User: A phenylalanine on one of the target's strands stands out as the only aromatic residue at the site this nanobody faces. The target is the acyl-coenzyme A thioesterase THEM4 from Actinomycetota, or possibly one domain of it.

Target: MSTRTELPPPAPLPVLPTGGDGPMGPHGSGCFGCGPEHPSGLHLAFVRTGDVIRATVHLGKRFQGAPGLAHGGIVSTILDDLSGAVPVALGQRAVTAKLEVDFTAPVLLGRDLVAEAWLETFEGRKIRIVSRLLDDGRVLAVGRALFLTVPREHFAGPAASASASSIAP

Starting nanobody: QVQLQESGGGLVQAGGSLRLSCAASGTTDDIIETGWYRQAPGKERELVAGINNFGDTFYADSVKSRFTISRDNAKNTVYLQMNSLKPEDTAVYYCAALVALGRLTQYWGQGTQVTVSS

This is the structural model for those sequences.
Amino acid sequence: MSTRTELPPPAPLPVLPTGGDGPMGPHGSGCFGCGPEHPSGLHLAFVRTGDVIRATVHLGKRFQGAPGLAHGGIVSTILDDLSGAVPVALGQRAVTAKLEVDFTAPVLLGRDLVAEAWLETFEGRKIRIVSRLLDDGRVLAVGRALFLTVPREHFAGPAASASASSIAP
Amino acid sequence: QVQLQESGGGLVQAGGSLRLSCAASGTTDDIIETGWYRQAPGKERELVAGINNFGDTFYADSVKSRFTISRDNAKNTVYLQMNSLKPEDTAVYYCAALVALGRLTQYWGQGTQVTVSS
């Protein structure tokens, strides 16, 4: 029997640099997950409430995997992109080093889903994040991510190195 | 453990300037942000300015363009330059450091009084 759906409680998140609760900006206008201008993307909109970052998610037919179900890769993208908002709330520039996803129940198309992510631990360069996807309180998938902090220049083309074009404003 | 020592507070006339310093000592390698907060009598403590380990800065709207936060990594010291001071800036100013060592822990200084007279 797996206990991988049991998750640790959220670790506290700071007010800086994002100013606390409320909507969070996308980490890039062209991001497939949260970019508002991506022509084919998920258009996720993240909201911070205390120590948890949430998005409401609605998946239509263009995200289908098996008939009537969301593609597992799309579920993984949701959890990865949402998890990336946690380093943003910490004022940290970080990239995904590892993502594990446990798929515990079918993810139906056409449902109003909730995705949540929160900090587990932050030590050295390592930011460990847990996430889940819910349908009316039922856990459908669980993510465990390792993000590694990187220098500001990691995301650069030259134009991006002096101003953050990630999720942070 | 991180210890924070503020200095630079005092009495100043409106329109004047002060520079606050926050010197950090102890296990400072894991500080991911340092901030200045202030609390006036009868009010809630509010964030004034912050700087993270990447050098990104944040300012409350009430102090933008008048206050500047900066950091000297060699001295483990964060500065708050306060210009064009107003009576409304009168408060106890606290330095706070957020440390990431497994858990996130916030450490506070004892505070320094800033009084702006008209």

How do they fit together?

Reply: Every structure here, and every verdict on whether binding strengthens, weakens or holds, comes from computation rather than measurement. Numbering runs sequentially along each chain, not by an antibody scheme.

That phenylalanine is the target's Phe122, met by the binder's Ile32 in CDR1 and Ala100 and Gly102 in CDR3. CDR2 faces the target loop from Gly91 to Arg93, along with Arg152, while the binder's Leu47 and Leu98 rest on target Leu16 and Pro14.

User: The first trial takes phenylalanine 54 to tyrosine and phenylalanine 58 to serine, both in CDR2. What happens?

Reply: The pair is favored by the calculation and becomes the parent sequence, the design to beat. Phe54 lies against the target's Gln92 and Arg93. Tyr54 keeps those contacts, reaches Pro151 and Arg152, and hydrogen-bonds to the backbone of Arg93 and Val150, while its own backbone bonds to Arg152. Phe58 only grazes target Leu16 and Pro17, so Ser58 gives up little. The new hydroxyl is a plausible cause, though neither substitution is tested alone.

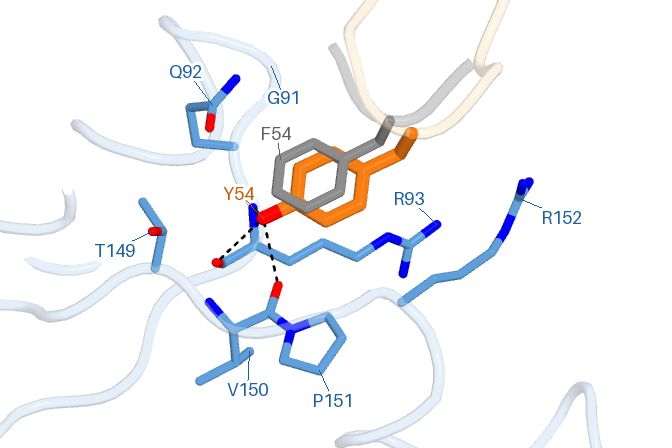
Phenylalanine 54 to tyrosine near target Gln92, Arg93 and Val150, with the old side chain gray, the new one orange and target residues blue. Only one of the repeated predictions is pictured each time, with dashes for its possible hydrogen bonds; the text counts only contacts that most of the models share.

User: What about asparagine 53 to aspartate in CDR2, with leucine 101 to isoleucine in CDR3?

Reply: The calculation strongly disfavors them and finds no reliable placement for the binder. In the parent, Asn53 hydrogen-bonds to the target's Gln92, and Leu101 just brushes Phe122. Aspartate replaces an amide donor with a negative charge, which may spoil that bond, but either substitution could be responsible.

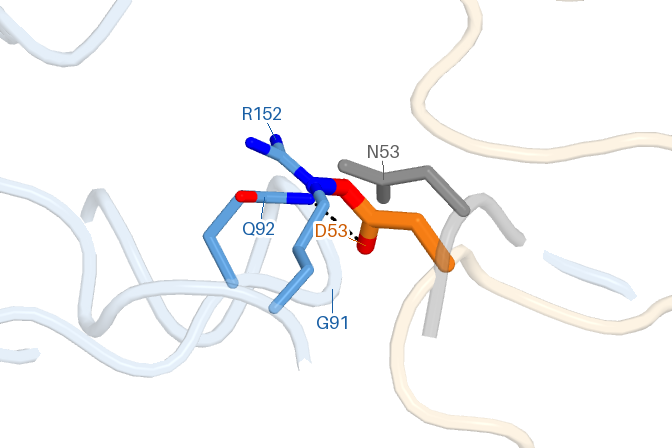
Asparagine 53 to aspartate beside target Gly91, Gln92 and Arg152.

User: And glutamate 33 to tyrosine in CDR1, with tyrosine 54 to asparagine?

Reply: These are heavily disfavored, leaving the complex poorly defined. Glu33 normally rests on the target's Leu16, where a ring may be too bulky. Asn54 is probably too short to copy the tyrosine's bonds to the target backbone.

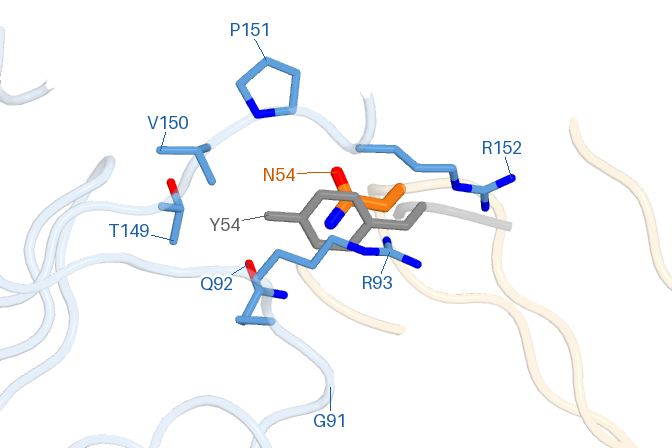
Tyrosine 54 to asparagine near target Gln92, Arg93 and Val150.

User: How do glutamate 33 to tryptophan and glycine 102 to phenylalanine fare?

Reply: They are disfavored by a wide margin, with no dependable binding arrangement. Both add large rings, one where Glu33 meets target Leu16 and one where Gly102 forms a backbone-to-backbone hydrogen bond with target Phe122. Crowding at either place is plausible.

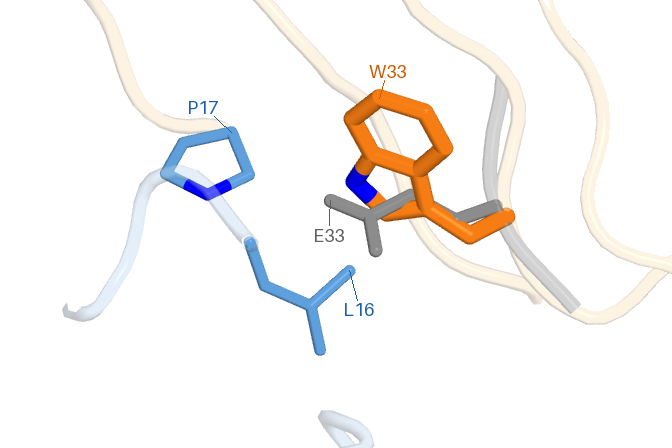
Glutamate 33 to tryptophan beside target Leu16 and Pro17.

User: Suppose we change isoleucine 32 to threonine and tyrosine 59 to phenylalanine.

Reply: That combination is strongly disfavored by the calculation, and the docking becomes uncertain. Ile32 nestles against the target's Gln92 and Phe122, whereas Tyr59 in CDR2 has no lasting contact. Suspicion therefore falls on the smaller, more polar threonine, though the trial does not isolate it.

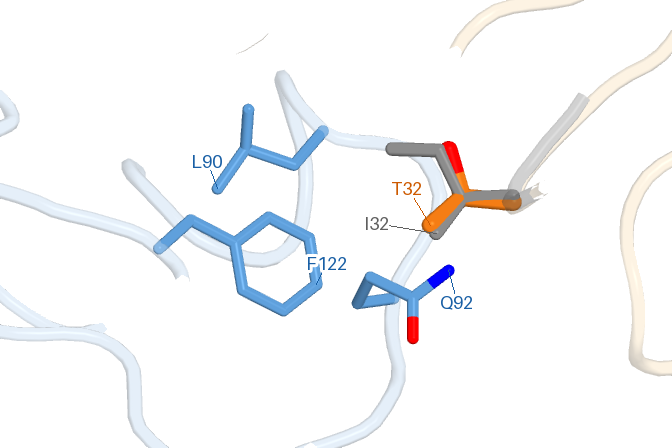
Isoleucine 32 to threonine near target Leu90, Gln92 and Phe122.

User: What of isoleucine 32 to arginine, with asparagine 52 to tyrosine in CDR2?

Reply: Again the calculation sharply disfavors the pair and cannot settle on a complex. Arginine brings a charge to the nonpolar contact with target Phe122. Tyrosine puts a ring where the compact Asn52 bonds to the backbone of target Gly91. Either could disturb the fit.

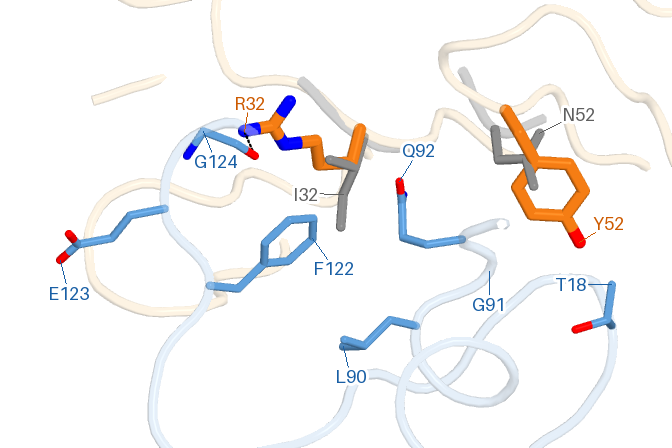
Isoleucine 32 to arginine and asparagine 52 to tyrosine near target Gly91, Gln92 and Phe122.

User: How does tyrosine 54 to histidine do alone?

Reply: It is strongly disfavored, and no trustworthy pose emerges. This time the loss belongs to position 54. Histidine is aromatic and can hydrogen-bond, but it probably lacks the reach that takes tyrosine's hydroxyl to the backbone of target Arg93 and Val150.

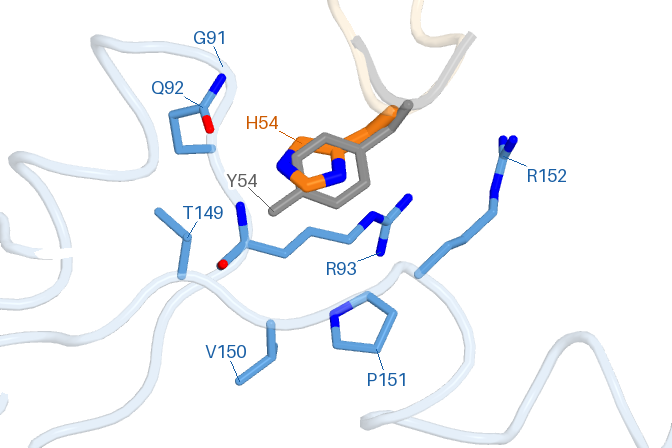
Tyrosine 54 to histidine, laid onto the parent's pose, near target Arg93 and Val150.

User: And leucine 101 to threonine alone?

Reply: The calculation favors it, so Thr101 joins the parent sequence. Leu101 skims the target's Phe122, and threonine lightly touches both Phe122 and Glu123. Elsewhere, the binder's Tyr54 gains contact with target Val150. A small polar residue may suit this exposed edge, although such faint contacts do not fully explain the gain.

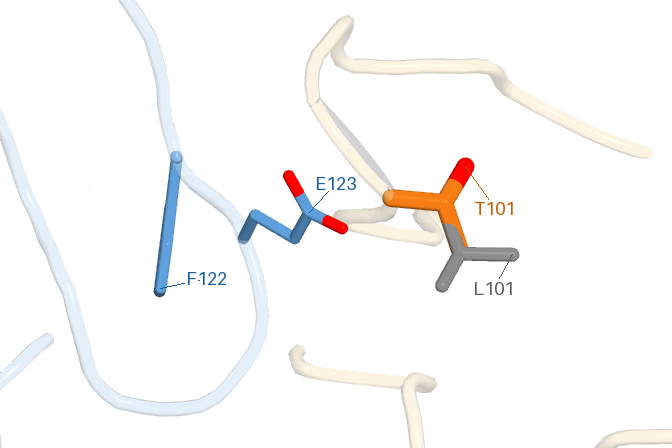
Leucine 101 to threonine beside target Phe122 and Glu123.

User: What does tyrosine 54 to arginine do?

Reply: It is heavily disfavored by the calculation, and the binder adopts a different pose. Tyrosine's contacts with target Gln92, Arg93 and Val150 disappear, and Arg54 ends up near the target's Arg152. Repulsion between the positive charges probably adds to the cost of losing the ring and its hydroxyl.

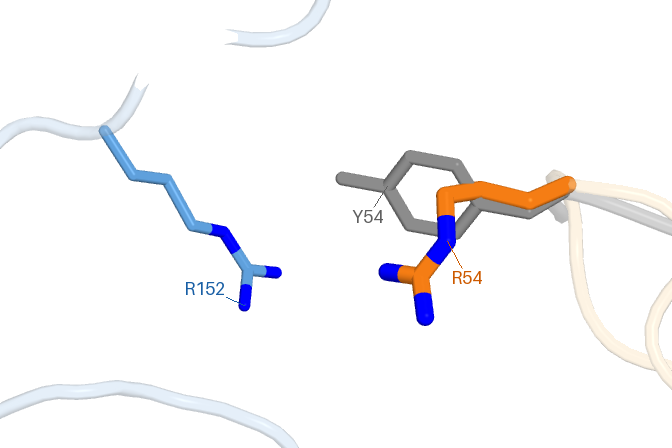
Tyrosine 54 to arginine near target Arg152, with the old binder laid onto the new pose.

User: Consider glycine 55 to lysine in CDR2 and leucine 104 to glycine in CDR3.

Reply: Together they are strongly disfavored, with no convincing placement. Leu104 covers a nonpolar patch of target Pro14, Leu119 and Phe122, which glycine cannot fill. Gly55 has no steady contact, but lysine could strain the loop or add charge near the target's arginines, so the blame remains open.

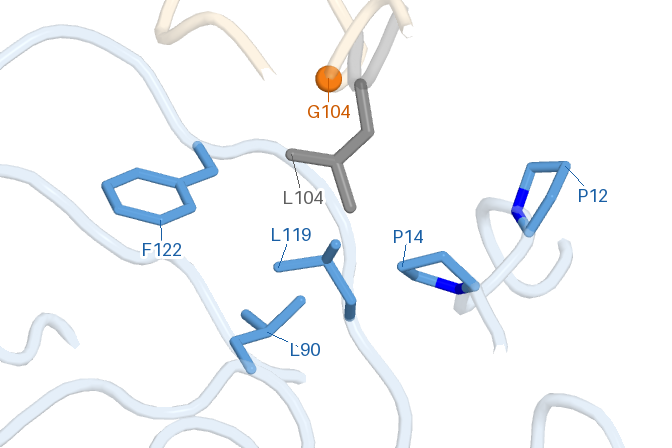
Leucine 104 to glycine, laid onto the parent's pose, near target Pro14, Leu119 and Phe122.

User: What about glutamate 33 to isoleucine with asparagine 52 to threonine?

Reply: This pair is favored by the calculation, and both are carried forward. Glu33 lies against target Leu16 and Pro17, while Ile33 lies against Pro14 and Leu16, a better chemical match for those nonpolar residues. Thr52 gives up asparagine's hydrogen bond to target Gly91 and simply sits against it. Their separate contributions are unknown.

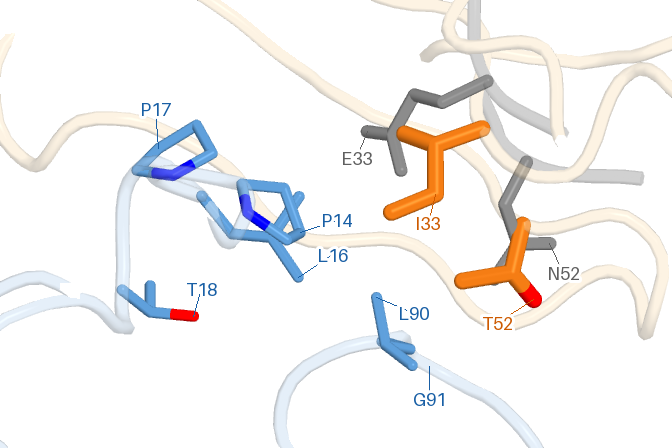
Glutamate 33 to isoleucine and asparagine 52 to threonine near target Pro14, Leu16 and Gly91.

User: And aspartate 30 to serine in CDR1, with arginine 103 to lysine in CDR3?

Reply: The calculation is essentially indifferent, and the parent sequence stays. Neither position holds a steady contact with the target before or after, which probably explains the tolerance.

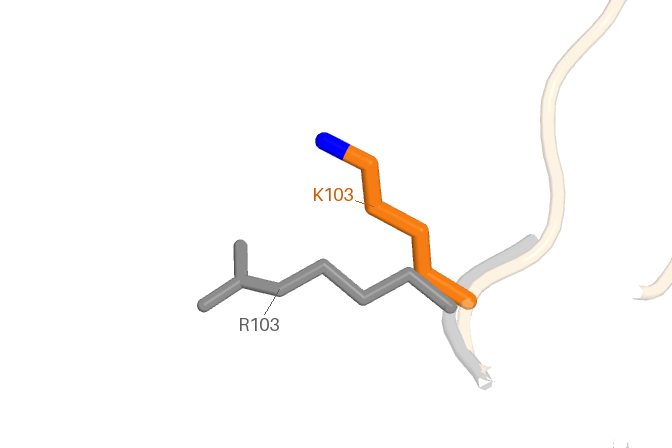
Arginine 103 to lysine, with no target residue close enough to be drawn.

User: How about serine 58 to leucine and threonine 101 to histidine?

Reply: They are strongly disfavored. Leu58 adds target Pro17 to serine's contact with Thr18, and His101 hydrogen-bonds to target Glu123. The binder's Tyr54 and Gly102 also gain bonds, to Thr149 and Glu123 respectively. However, Ile32 loses target Gln92, and Ile33 loses Pro14 and Leu16. The larger side chains may shift the binder, winning polar contacts at the expense of CDR1's fit.

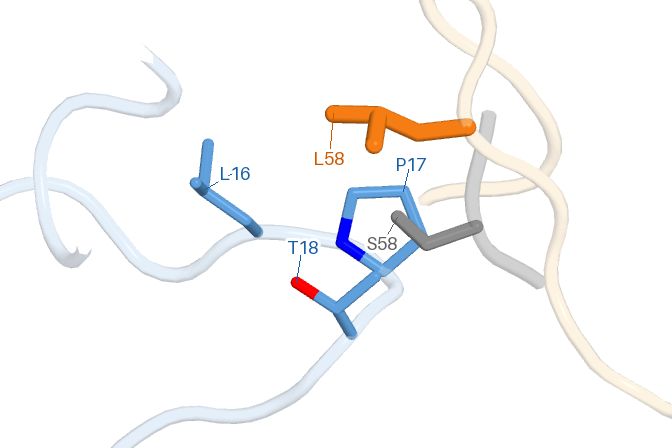
Serine 58 to leucine beside target Leu16, Pro17 and Thr18.

User: What if we revert threonine 52 to asparagine and threonine 101 to leucine?

Reply: The calculation disfavors the reversal. Asn52 regains its bond to the backbone of target Gly91, and Leu101 grazes only Phe122. Meanwhile the binder's Ile33 loses target Leu16, and Ser58 loses Thr18. This agrees with the earlier preference for Thr101, so it says little about position 52 alone.

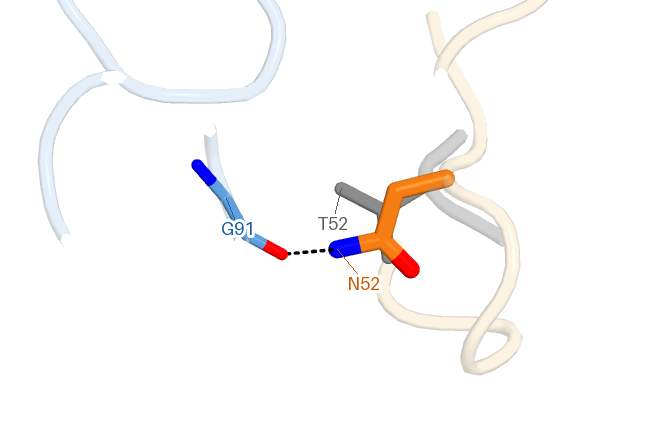
Threonine 52 to asparagine beside target Gly91.

User: And isoleucine 33 to histidine with serine 58 to glutamine?

Reply: These are disfavored by a large margin. His33 keeps target Leu16 but loses Pro14, while Gln58 touches Pro17 as well as Thr18. A polar ring may match this nonpolar stretch poorly, or position 58 may need to stay small.

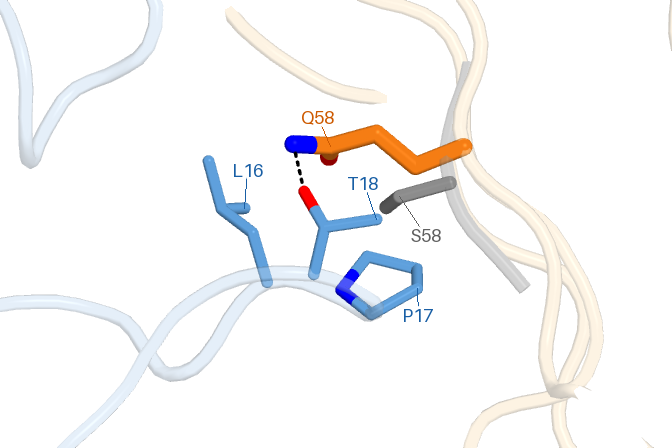
Serine 58 to glutamine beside target Leu16, Pro17 and Thr18.

User: What happens with glycine 102 to tyrosine?

Reply: The calculation strongly disfavors it. The backbone bond to target Phe122 survives, the ring meets Thr121, and the binder's Arg103 now reaches target Pro10 and Ala11. These added contacts do not explain the loss. Glycine may allow a loop shape that larger residues strain, which would also fit the phenylalanine trial.

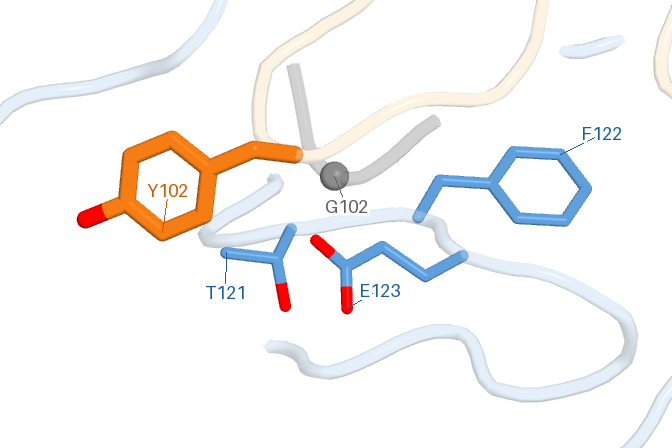
Glycine 102 to tyrosine beside target Thr121, Phe122 and Glu123.

User: And tyrosine 59 to serine?

Reply: It is neither favored nor disfavored to any real degree, and the parent is kept. Both residues only skim target Pro17 and Thr18. The ring seems dispensable, which adds to the suspicion that Thr32 caused the earlier loss when paired with Phe59.

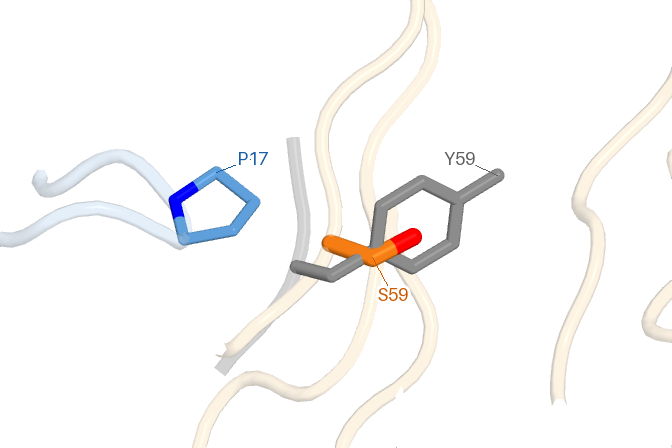
Tyrosine 59 to serine near target Pro17.

User: Which design comes out best, and what does this target want?

Reply: The best carries Ile33, Thr52, Tyr54, Ser58 and Thr101. The calculation favors it by far over the start, though its predicted interface is only moderately confident.

Final nanobody: QVQLQESGGGLVQAGGSLRLSCAASGTTDDIIITGWYRQAPGKERELVAGITNYGDTSYADSVKSRFTISRDNAKNTVYLQMNSLKPEDTAVYYCAALVATGRLTQYWGQGTQVTVSS

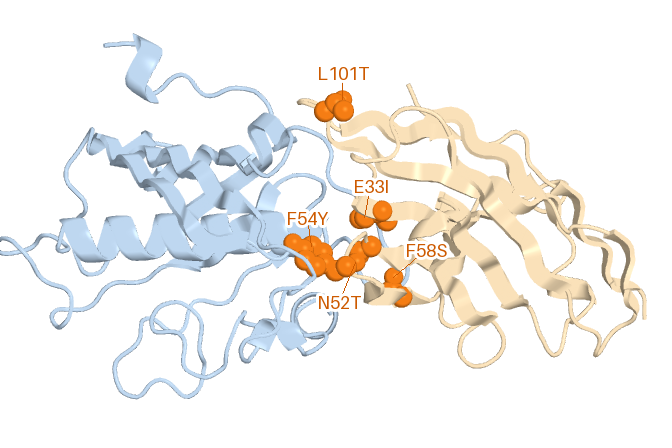
The whole final complex, with the target pale blue, the binder pale orange and side chains that differ from the start as orange spheres.

The predictions favor tyrosine at binder position 54, with its ring against target Gln92 and Arg93 and its hydroxyl within reach of the target backbone. Beside it, the preferred design keeps Asn53 bonded to Gln92 and Asp56 in a salt bridge with Arg93. At the target's Phe122 strand, the predictions favor a glycine at 102 making the backbone bond, next to a small polar threonine at 101.

Evidence from paired substitutions is less direct. It points to aliphatic side chains at binder positions 32, 33 and 104, covering target Phe122, Pro14, Leu16 and Leu119, and to compact residues at 52 and 58. Positions 30, 59 and 103 tolerate serine, serine and lysine respectively.

The predictions argue against shorter or positively charged replacements at 54, rings at 102 and probably 33, and extra contacts that come at the cost of the existing nonpolar fit.